Researcher: What is the starting design, and how does it sit on the target?

Modeller: It is a 93-residue minibinder against a transcriptional repressor from a Syntrophomonadaceae bacterium. Structures and binding outcomes alike are computed by a model, not measured.

Researcher: The target sequence is MNKETDGKQRTYRNSRQRQAILTVIQNGHSHLSAEDIYEQVRLVYPRISLGTVYRNLDILSEQGRIHRITFADGKSRFEVADDHHHHLICLLCGSIEDLPQCPMDPEMKQYISETGFQPVKHQFEIYGYCNRCQRRDCCPLHDAKQQL

The starting binder is GPPVLAVALERSPREIVVRLRLFVGGRETTQTVRFPPDASDRELMDRLFREILAIIRRVGRPVTMVYQAPDEGPDPDFEMITRLFRRVRYALQ

Modelled complex:
Amino acid sequence: MNKETDGKQRTYRNSRQRQAILTVIQNGHSHLSAEDIYEQVRLVYPRISLGTVYRNLDILSEQGRIHRITFADGKSRFEVADDHHHHLICLLCGSIEDLPQCPMDPEMKQYISETGFQPVKHQFEIYGYCNRCQRRDCCPLHDAKQQL
Amino acid sequence: GPPVLAVALERSPREIVVRLRLFVGGRETTQTVRFPPDASDRELMDRLFREILAIIRRVGRPVTMVYQAPDEGPDPDFEMITRLFRRVRYALQ
Repeated sequence: MNKETDGKQRTYRNSRQRQAILTVIQNGHSHLSAEDIYEQVRLVYPRISLGTVYRNLDILSEQGRIHRITFADGKSRFEVADDHHHHLICLLCGSIEDLPQCPMDPEMKQYISETGFQPVKHQFEIYGYCNRCQRRDCCPLHDAKQQL
Repeated sequence: GPPVLAVALERSPREIVVRLRLFVGGRETTQTVRFPPDASDRELMDRLFREILAIIRRVGRPVTMVYQAPDEGPDPDFEMITRLFRRVRYALQ
């Protein structure tokens, strides 16, 4: 019992710093260095050490949440693991569901390749109302017929 | 470094307090937004979206958003804040 409670408290502390680090990477400009991340995170966690930042970057990389990229200068940079965002977003509850595969049409992919344009990333989000929220009284679609 | 907007949200029995902490050029300014304790996630997101977007547009250059979770206990708001940040990023494209 005490070990389980202590493990939960330690998990919460570790996840808070890791969450801040992750949000910096998600909402910063591409290819942040560990030092860039450290300088931004220590604004909200002033006592965080650079060593703690490195440890959390390792954890996030092992979890597949971020990618480590080593450039020619020998320094590692970090970015979110999925630069392609394919989601269904519920306007009522805010739930986000991942699309299982890229919805981009193969013909569109081929067209882009043939033009010589170099895509860096794309986003595909559809906003609407999830099945659960459609059953709630506050859903704006209650008067609509189910012909979508 | 680049400007940083930290979002800190704290819940209490009497209210929800959100601090929007903007760091620019080594200076910090803070805007506080208060909600009733039973405000829904939608109410929080809609209001904070407008406030955050206005702040970032006033800065006039890219701003990194950072979530500052409460120091103790479970954090039920991380998913909501992550969705909020995504919504802001899309609006700035």

Modeller: The binder's fourth strand lies against the target's helical residues Ala20, Thr23, Val24, Asn27 and Gln40. The following loop meets target Arg16, and the binder's second helix reaches target His87 and Glu125.

Researcher: Take Met45Ala with Thr82Tyr. Neither original helix residue steadily touches the target.

Modeller: The mutant comes out ahead in the prediction and becomes the running best. Ala45 makes no steady contact, but Tyr82 packs against target Leu22 and Gln26 and forms a backbone hydrogen bond with Gln26. The larger ring probably bridges a gap, though neither substitution is isolated.

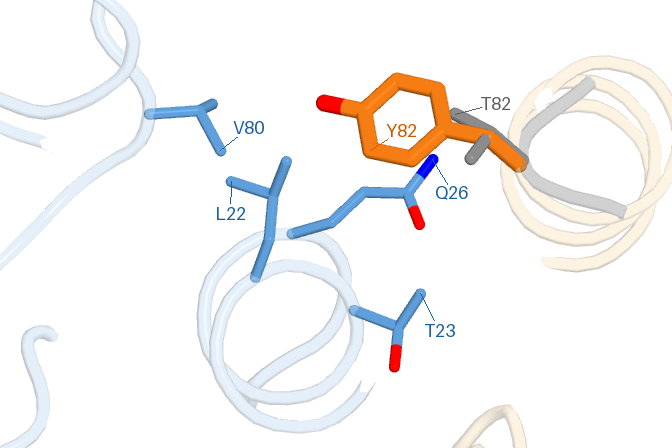
Thr82Tyr near target Leu22, Thr23 and Gln26, with the old side chain gray, the new one orange and target residues blue. These views use one predicted model apiece and draw its polar contacts as dashes; the description keeps to bonds found in a majority of the models.

Researcher: What about Asp71Trp and Pro74His? In the binder's loop, Asp71 has a backbone hydrogen bond with target Arg16, and Pro74 rests on target Tyr12.

Modeller: The pair is predicted to be harmless, with no gain, so the running best stands. Trp71 only grazes Arg16 and His74 has no steady partner, suggesting that the old contacts are dispensable.

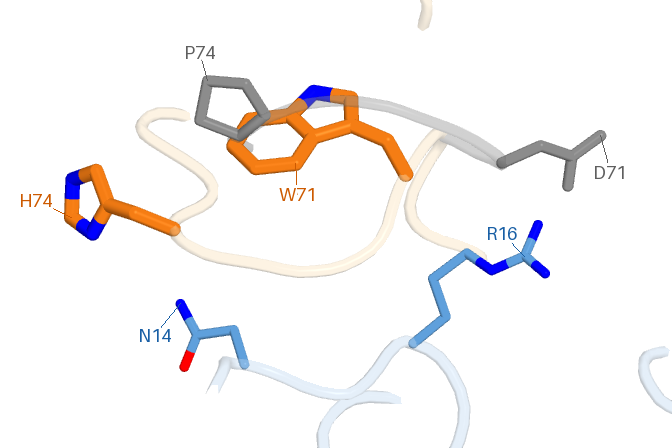
Asp71Trp and Pro74His with target Asn14 and Arg16.

Researcher: And Arg42Glu with Ala69Val? Helix residue Arg42 lies against the like-charged target Arg132, and loop residue Ala69 against target Arg16.

Modeller: That ranks lower. Glu42 forms no steady contact, so reversing the charge yields no salt bridge. Val69 keeps Arg16 and adds target Gln19 and Tyr45, while binder Arg87 loses contacts with target Gly94 and Ile96. That loss may outweigh the additions.

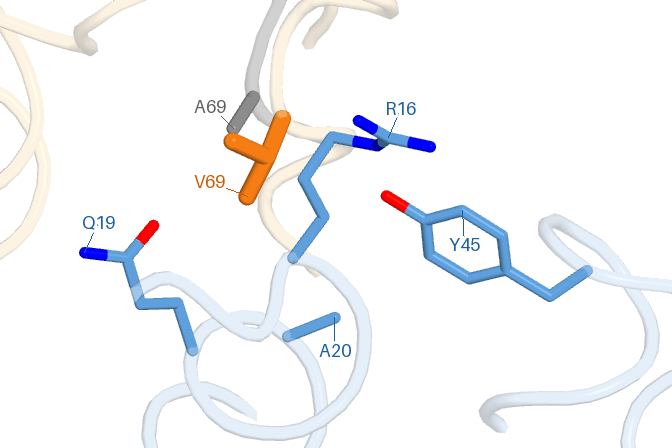
Ala69Val with target Arg16, Gln19, Ala20 and Tyr45.

Researcher: Consider Val66Ile and Phe85Tyr. Strand residue Val66 sits on target Ala20, Val24 and Val44, and helix residue Phe85 on target Thr23.

Modeller: The mutant is inferior by the score. Both positions keep their partners, and Ile66 adds target Gln40. The contacts don't explain the drop.

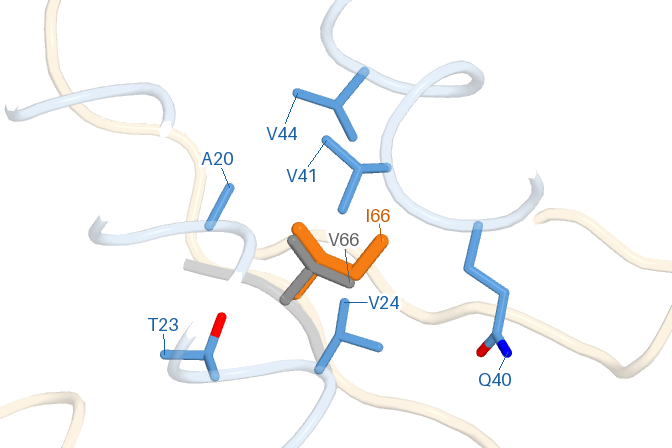
Val66Ile among target Ala20, Val24, Gln40 and Val44.

Researcher: How do Val63Thr and Thr64Ile fare? Val63 has a backbone hydrogen bond with target His29. Thr64 touches target Val24 and hydrogen-bonds to Gln40.

Modeller: They come out far behind in the prediction, and the pose shifts. Thr63 takes over Val24 and Gln40, while Ile64 moves to target Asn27. The strand seems to slip by one residue, perhaps because the hydroxyl that pairs with Gln40 has moved.

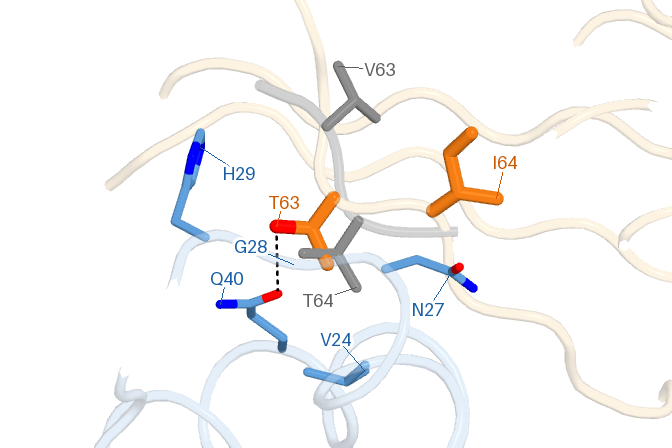
Val63Thr and Thr64Ile with target Val24, Asn27, His29 and Gln40.

Researcher: Suppose we take Gly73Asp and Tyr82Gln. Gly73 has a backbone hydrogen bond with target Arg16, and Tyr82 lies on target Leu22 and Gln26.

Modeller: The ranking hardly moves, and the running best stays. Asp73 merely brushes target Arg13 and Asn14. Gln82 gives up the packing but hydrogen-bonds to Gln26, and binder Phe85 and Arg89 regain contacts with target Asn27. These may compensate for the ring.

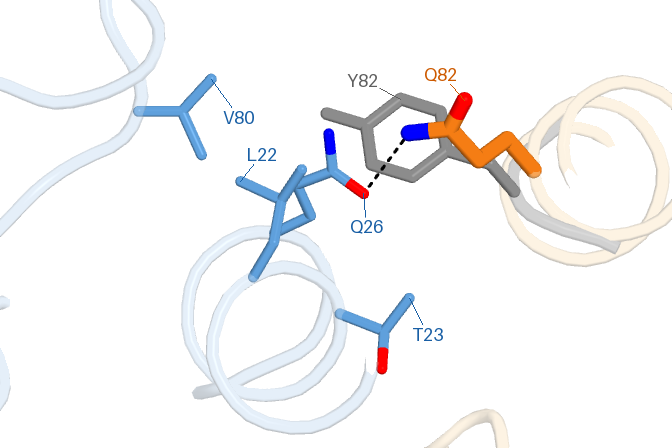
Tyr82Gln with target Leu22, Thr23 and Gln26.

Researcher: What if Tyr82Gln comes with Thr64Asn, replacing both the ring on target Leu22 and Gln26 and the threonine on target Val24 and Gln40?

Modeller: This ranks far lower. Gln82 again bonds to Gln26, but Asn64 only rests against Gln40, losing the hydrogen bond and Val24. Since Gln82 was tolerated before, position 64 is the likelier cause. Threonine supplies both a hydroxyl and a methyl group, whereas isoleucine and asparagine each offer only part of that chemistry.

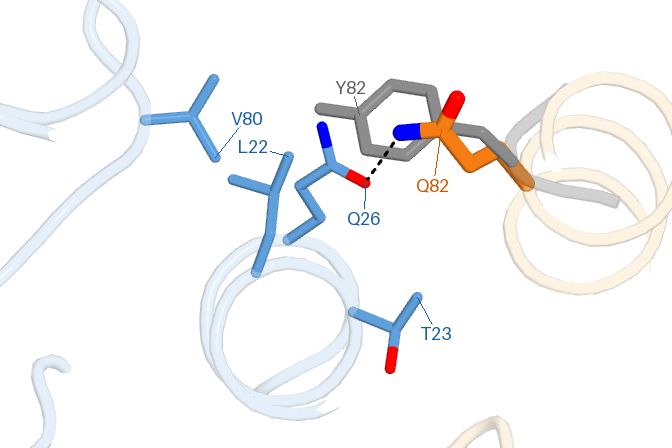
Tyr82Gln beside target Leu22, Gln26 and Val80.

Researcher: What about Val63Arg and Phe85Leu, whose original residues meet target His29 and Thr23 respectively?

Modeller: They are level by the score, and neither is kept. Leu85 still covers Thr23, and Arg63 reaches target Gln40. Binder Thr64 loses its Gln40 hydrogen bond, but binder Arg61 and Pro62 gain bonds with His29, possibly offsetting that.

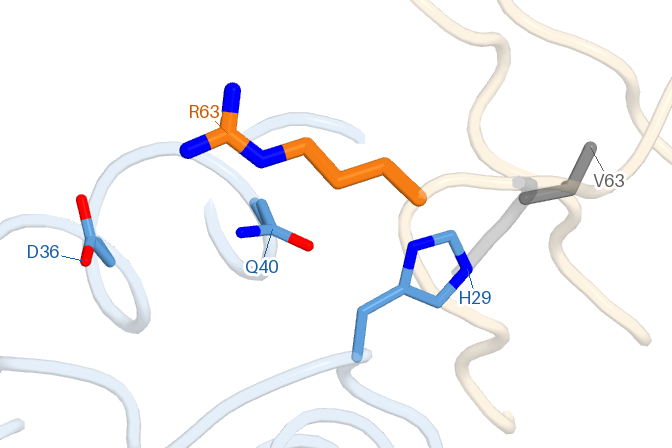
Val63Arg with target His29, Asp36 and Gln40.

Researcher: And Arg27Glu with Tyr82Val? Binder Arg27, on the third strand, has no steady partner, while Tyr82 covers target Leu22 and Gln26.

Modeller: The combination is predicted to be harmful. Glu27 gains no steady contact. Val82 retains the backbone bond with Gln26 but loses the packing. It may be too short to reach as tyrosine and glutamine do, although the charge reversal could contribute.

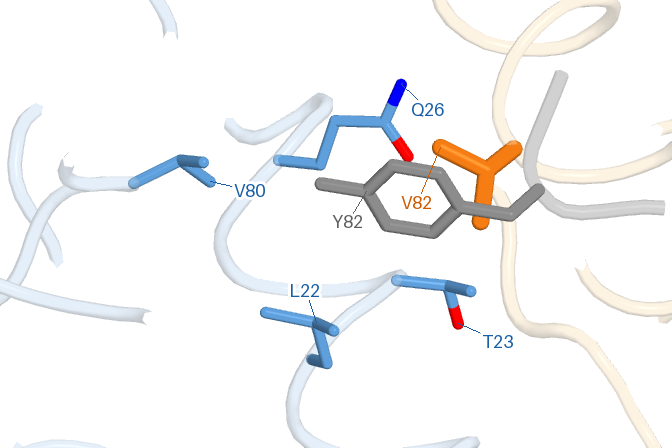
Tyr82Val with target Leu22, Thr23 and Gln26.

Researcher: Consider Phe23Gln and Phe85Glu. These binder rings rest on target Leu43 and Thr23 respectively.

Modeller: The mutant is far inferior by the score, and the model cannot place it reliably, so there are no new contacts to read. Exchanging two hydrophobic rings for polar groups may undermine the interface or the binder's fold.

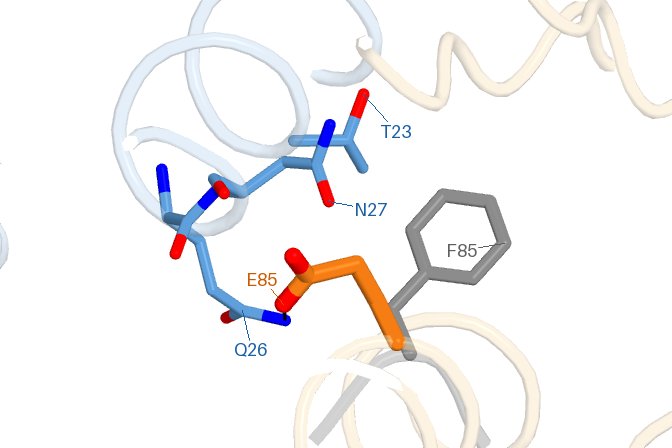
Phe85Glu with target Thr23, Gln26 and Asn27.

Researcher: What about Leu9Pro, in the first strand, with Pro76Thr, in a loop? Neither original residue steadily contacts the target.

Modeller: This ranks higher and becomes the running best, retaining Ala45 and Tyr82. Neither new residue has a steady partner, but binder Asp75 now hydrogen-bonds to target Gln19, and binder Arg89 to the backbone of target Gln26. Proline restricts backbone shape, so adding one and removing another may reposition these side chains.

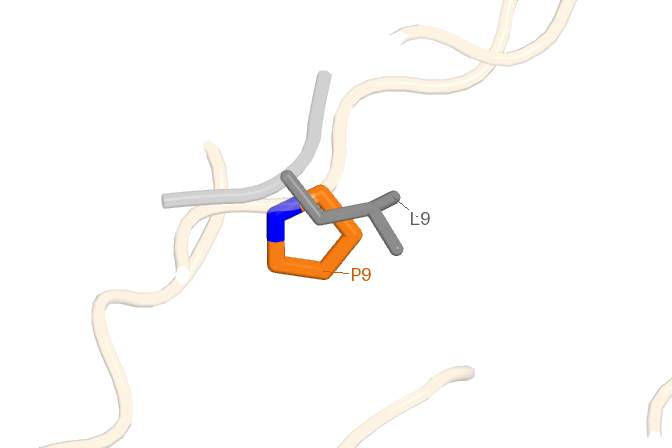
Leu9Pro, with no target residue close enough to be drawn.

Researcher: Take Arg21Gln and Arg87Lys. Strand residue Arg21 skims target Leu43 and Val44. Helix residue Arg87 hydrogen-bonds to the backbone of target Cys93 and Gly94 and lies along Gly94, Ser95 and Ile96.

Modeller: The mutant falls far behind in the prediction, with no dependable pose. Lysine keeps the charge but lacks arginine's flat guanidinium group, which readily bridges several backbone oxygens. That is a plausible cause, though Arg21Gln may share responsibility.

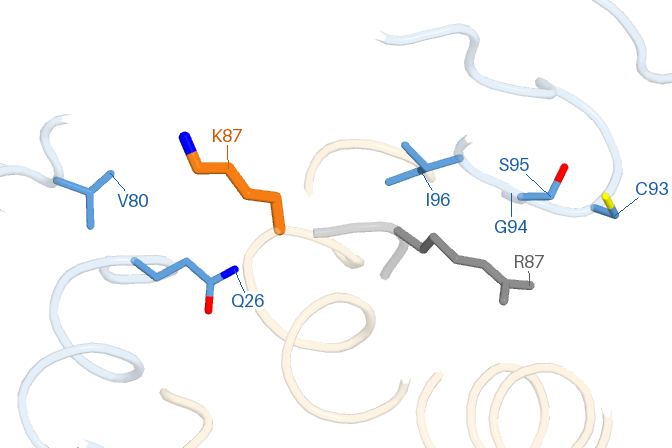
Arg87Lys with target Cys93, Gly94, Ser95 and Ile96.

Researcher: And Phe85Leu with Arg86Gln? Phe85 covers target Thr23. Arg86 forms a salt bridge with target Asp82, hydrogen-bonds to target His87 and touches target Ile96.

Modeller: They rank lower. Leu85 only grazes target Asn27, and Gln86 barely reaches target Gln26 and Asn27. Leu85 was tolerated in an earlier pairing, so losing the charge and reach of Arg86 is the likelier explanation.

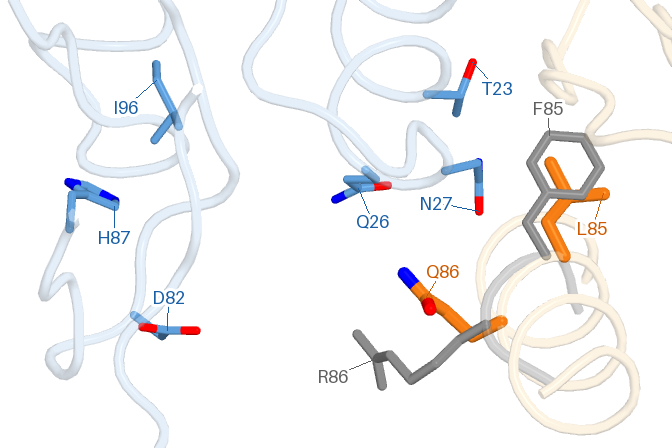
Phe85Leu and Arg86Gln with target Thr23, Asn27, Asp82 and His87.

Researcher: How about Asp71Glu and Phe85Ser? Asp71 now just brushes target Arg16, and Phe85 sits on target Thr23.

Modeller: The pair is predicted to be harmful. Glu71 gains a backbone bond with Arg16, but Ser85 scarcely meets Thr23, and binder Tyr67 and Phe78 lose contacts with it too. Serine probably leaves this patch poorly covered.

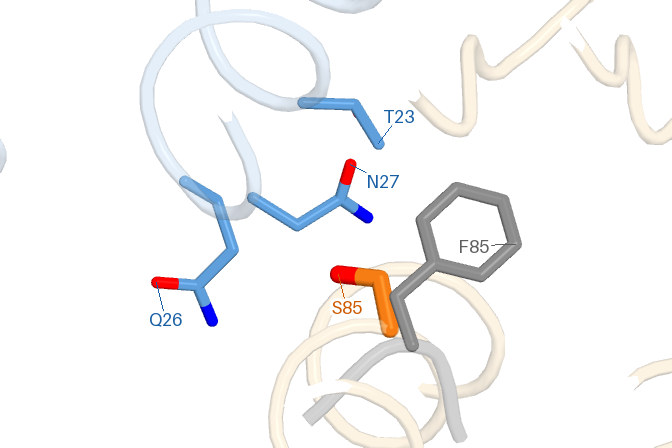
Phe85Ser with target Thr23, Gln26 and Asn27.

Researcher: Consider Arg42Glu with Arg89Ser. Arg42 is near target Arg132, while Arg89 bonds to the backbone of target Gln26 and leans on Asn27.

Modeller: This is far inferior by the score, and the binder shifts. Glu42 again finds no steady partner. Ser89 hydrogen-bonds to Asn27, but the Gln26 bond goes, as do binder Asp75's and Phe78's contacts with target Gln19. Arginine's reach may steady the helix, though Glu42 appears in both lower-ranked pairings and could contribute.

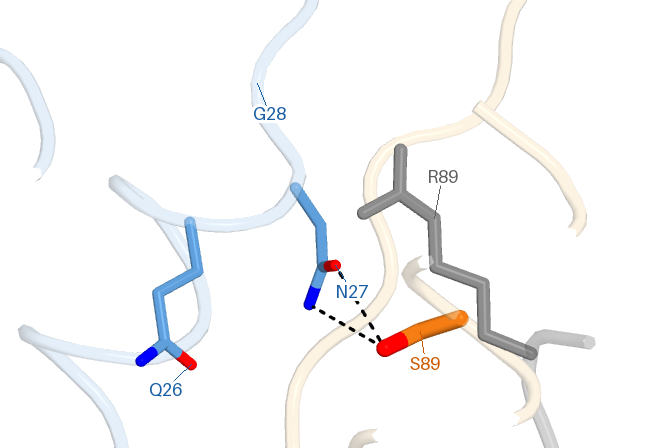
Arg89Ser with target Gln26, Asn27 and Gly28.

Researcher: What about Val4Gln and Phe85Gln? Strand residue Val4 touches target Gln40 and Leu43, and Phe85 touches target Thr23.

Modeller: The mutant ranks far lower. Gln4 adds a hydrogen bond with target Gln40, and Gln85 adds bonds with target Thr23 and Asn27. However, binder Thr64 loses its packing on target Val24 and Gln40. The new bonds may not repay the cost of stripping water from polar groups and loosening the strand.

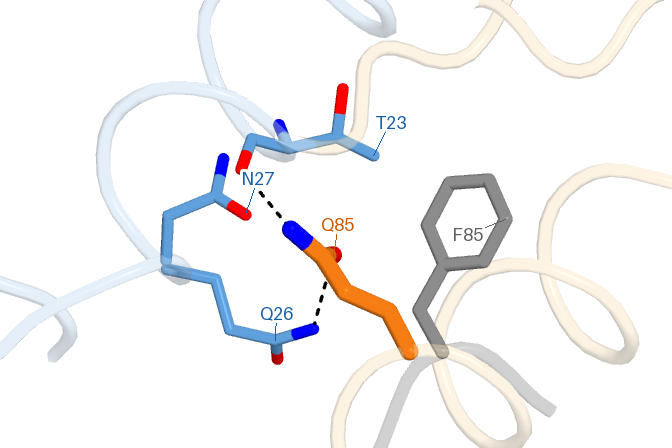
Phe85Gln with target Thr23, Gln26 and Asn27.

Researcher: Which design is best overall?

Modeller: The one carrying Leu9Pro, Met45Ala, Pro76Thr and Thr82Tyr. It ranks far higher than the start, with a confidently predicted interface.

Its sequence is GPPVLAVAPERSPREIVVRLRLFVGGRETTQTVRFPPDASDRELADRLFREILAIIRRVGRPVTMVYQAPDEGPDTDFEMIYRLFRRVRYALQ

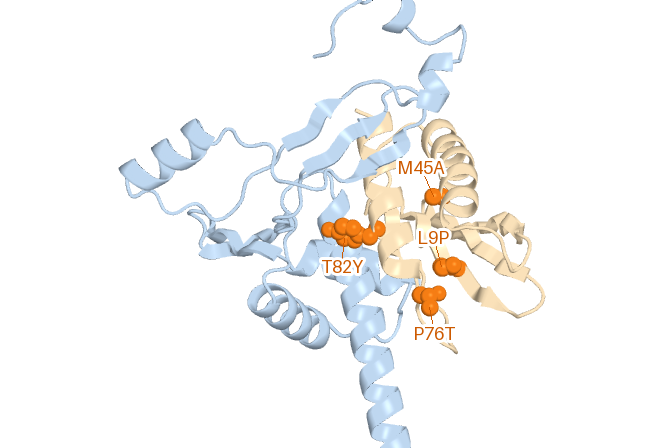
The final complex, with the target pale blue, the binder pale orange and side chains differing from the start as orange spheres.

Researcher: What does this target want from a binder?

Modeller: The substitutions come in pairs, so individual preferences are inferences. On the binder's strands, the predictions favor Thr64 against target Val24 and Gln40, Val66 on target Ala20, Val24 and Val44, and hydrophobic Val4 and Phe23 on target Leu43.

Along the second helix, they favor tyrosine, or possibly glutamine, at 82 to reach target Gln26, and phenylalanine, or possibly leucine, at 85 over target Thr23. They also favor arginines at 86 for target Asp82 and His87, at 87 for the backbone of target Cys93 and Gly94, and at 89 for target Gln26.

Binder loop positions 71, 73 and 74 look tolerant. The predictions argue against replacing Thr64, shortening those arginines, putting glutamate at 42, or trading hydrophobic packing for polar side chains, even when these add hydrogen bonds.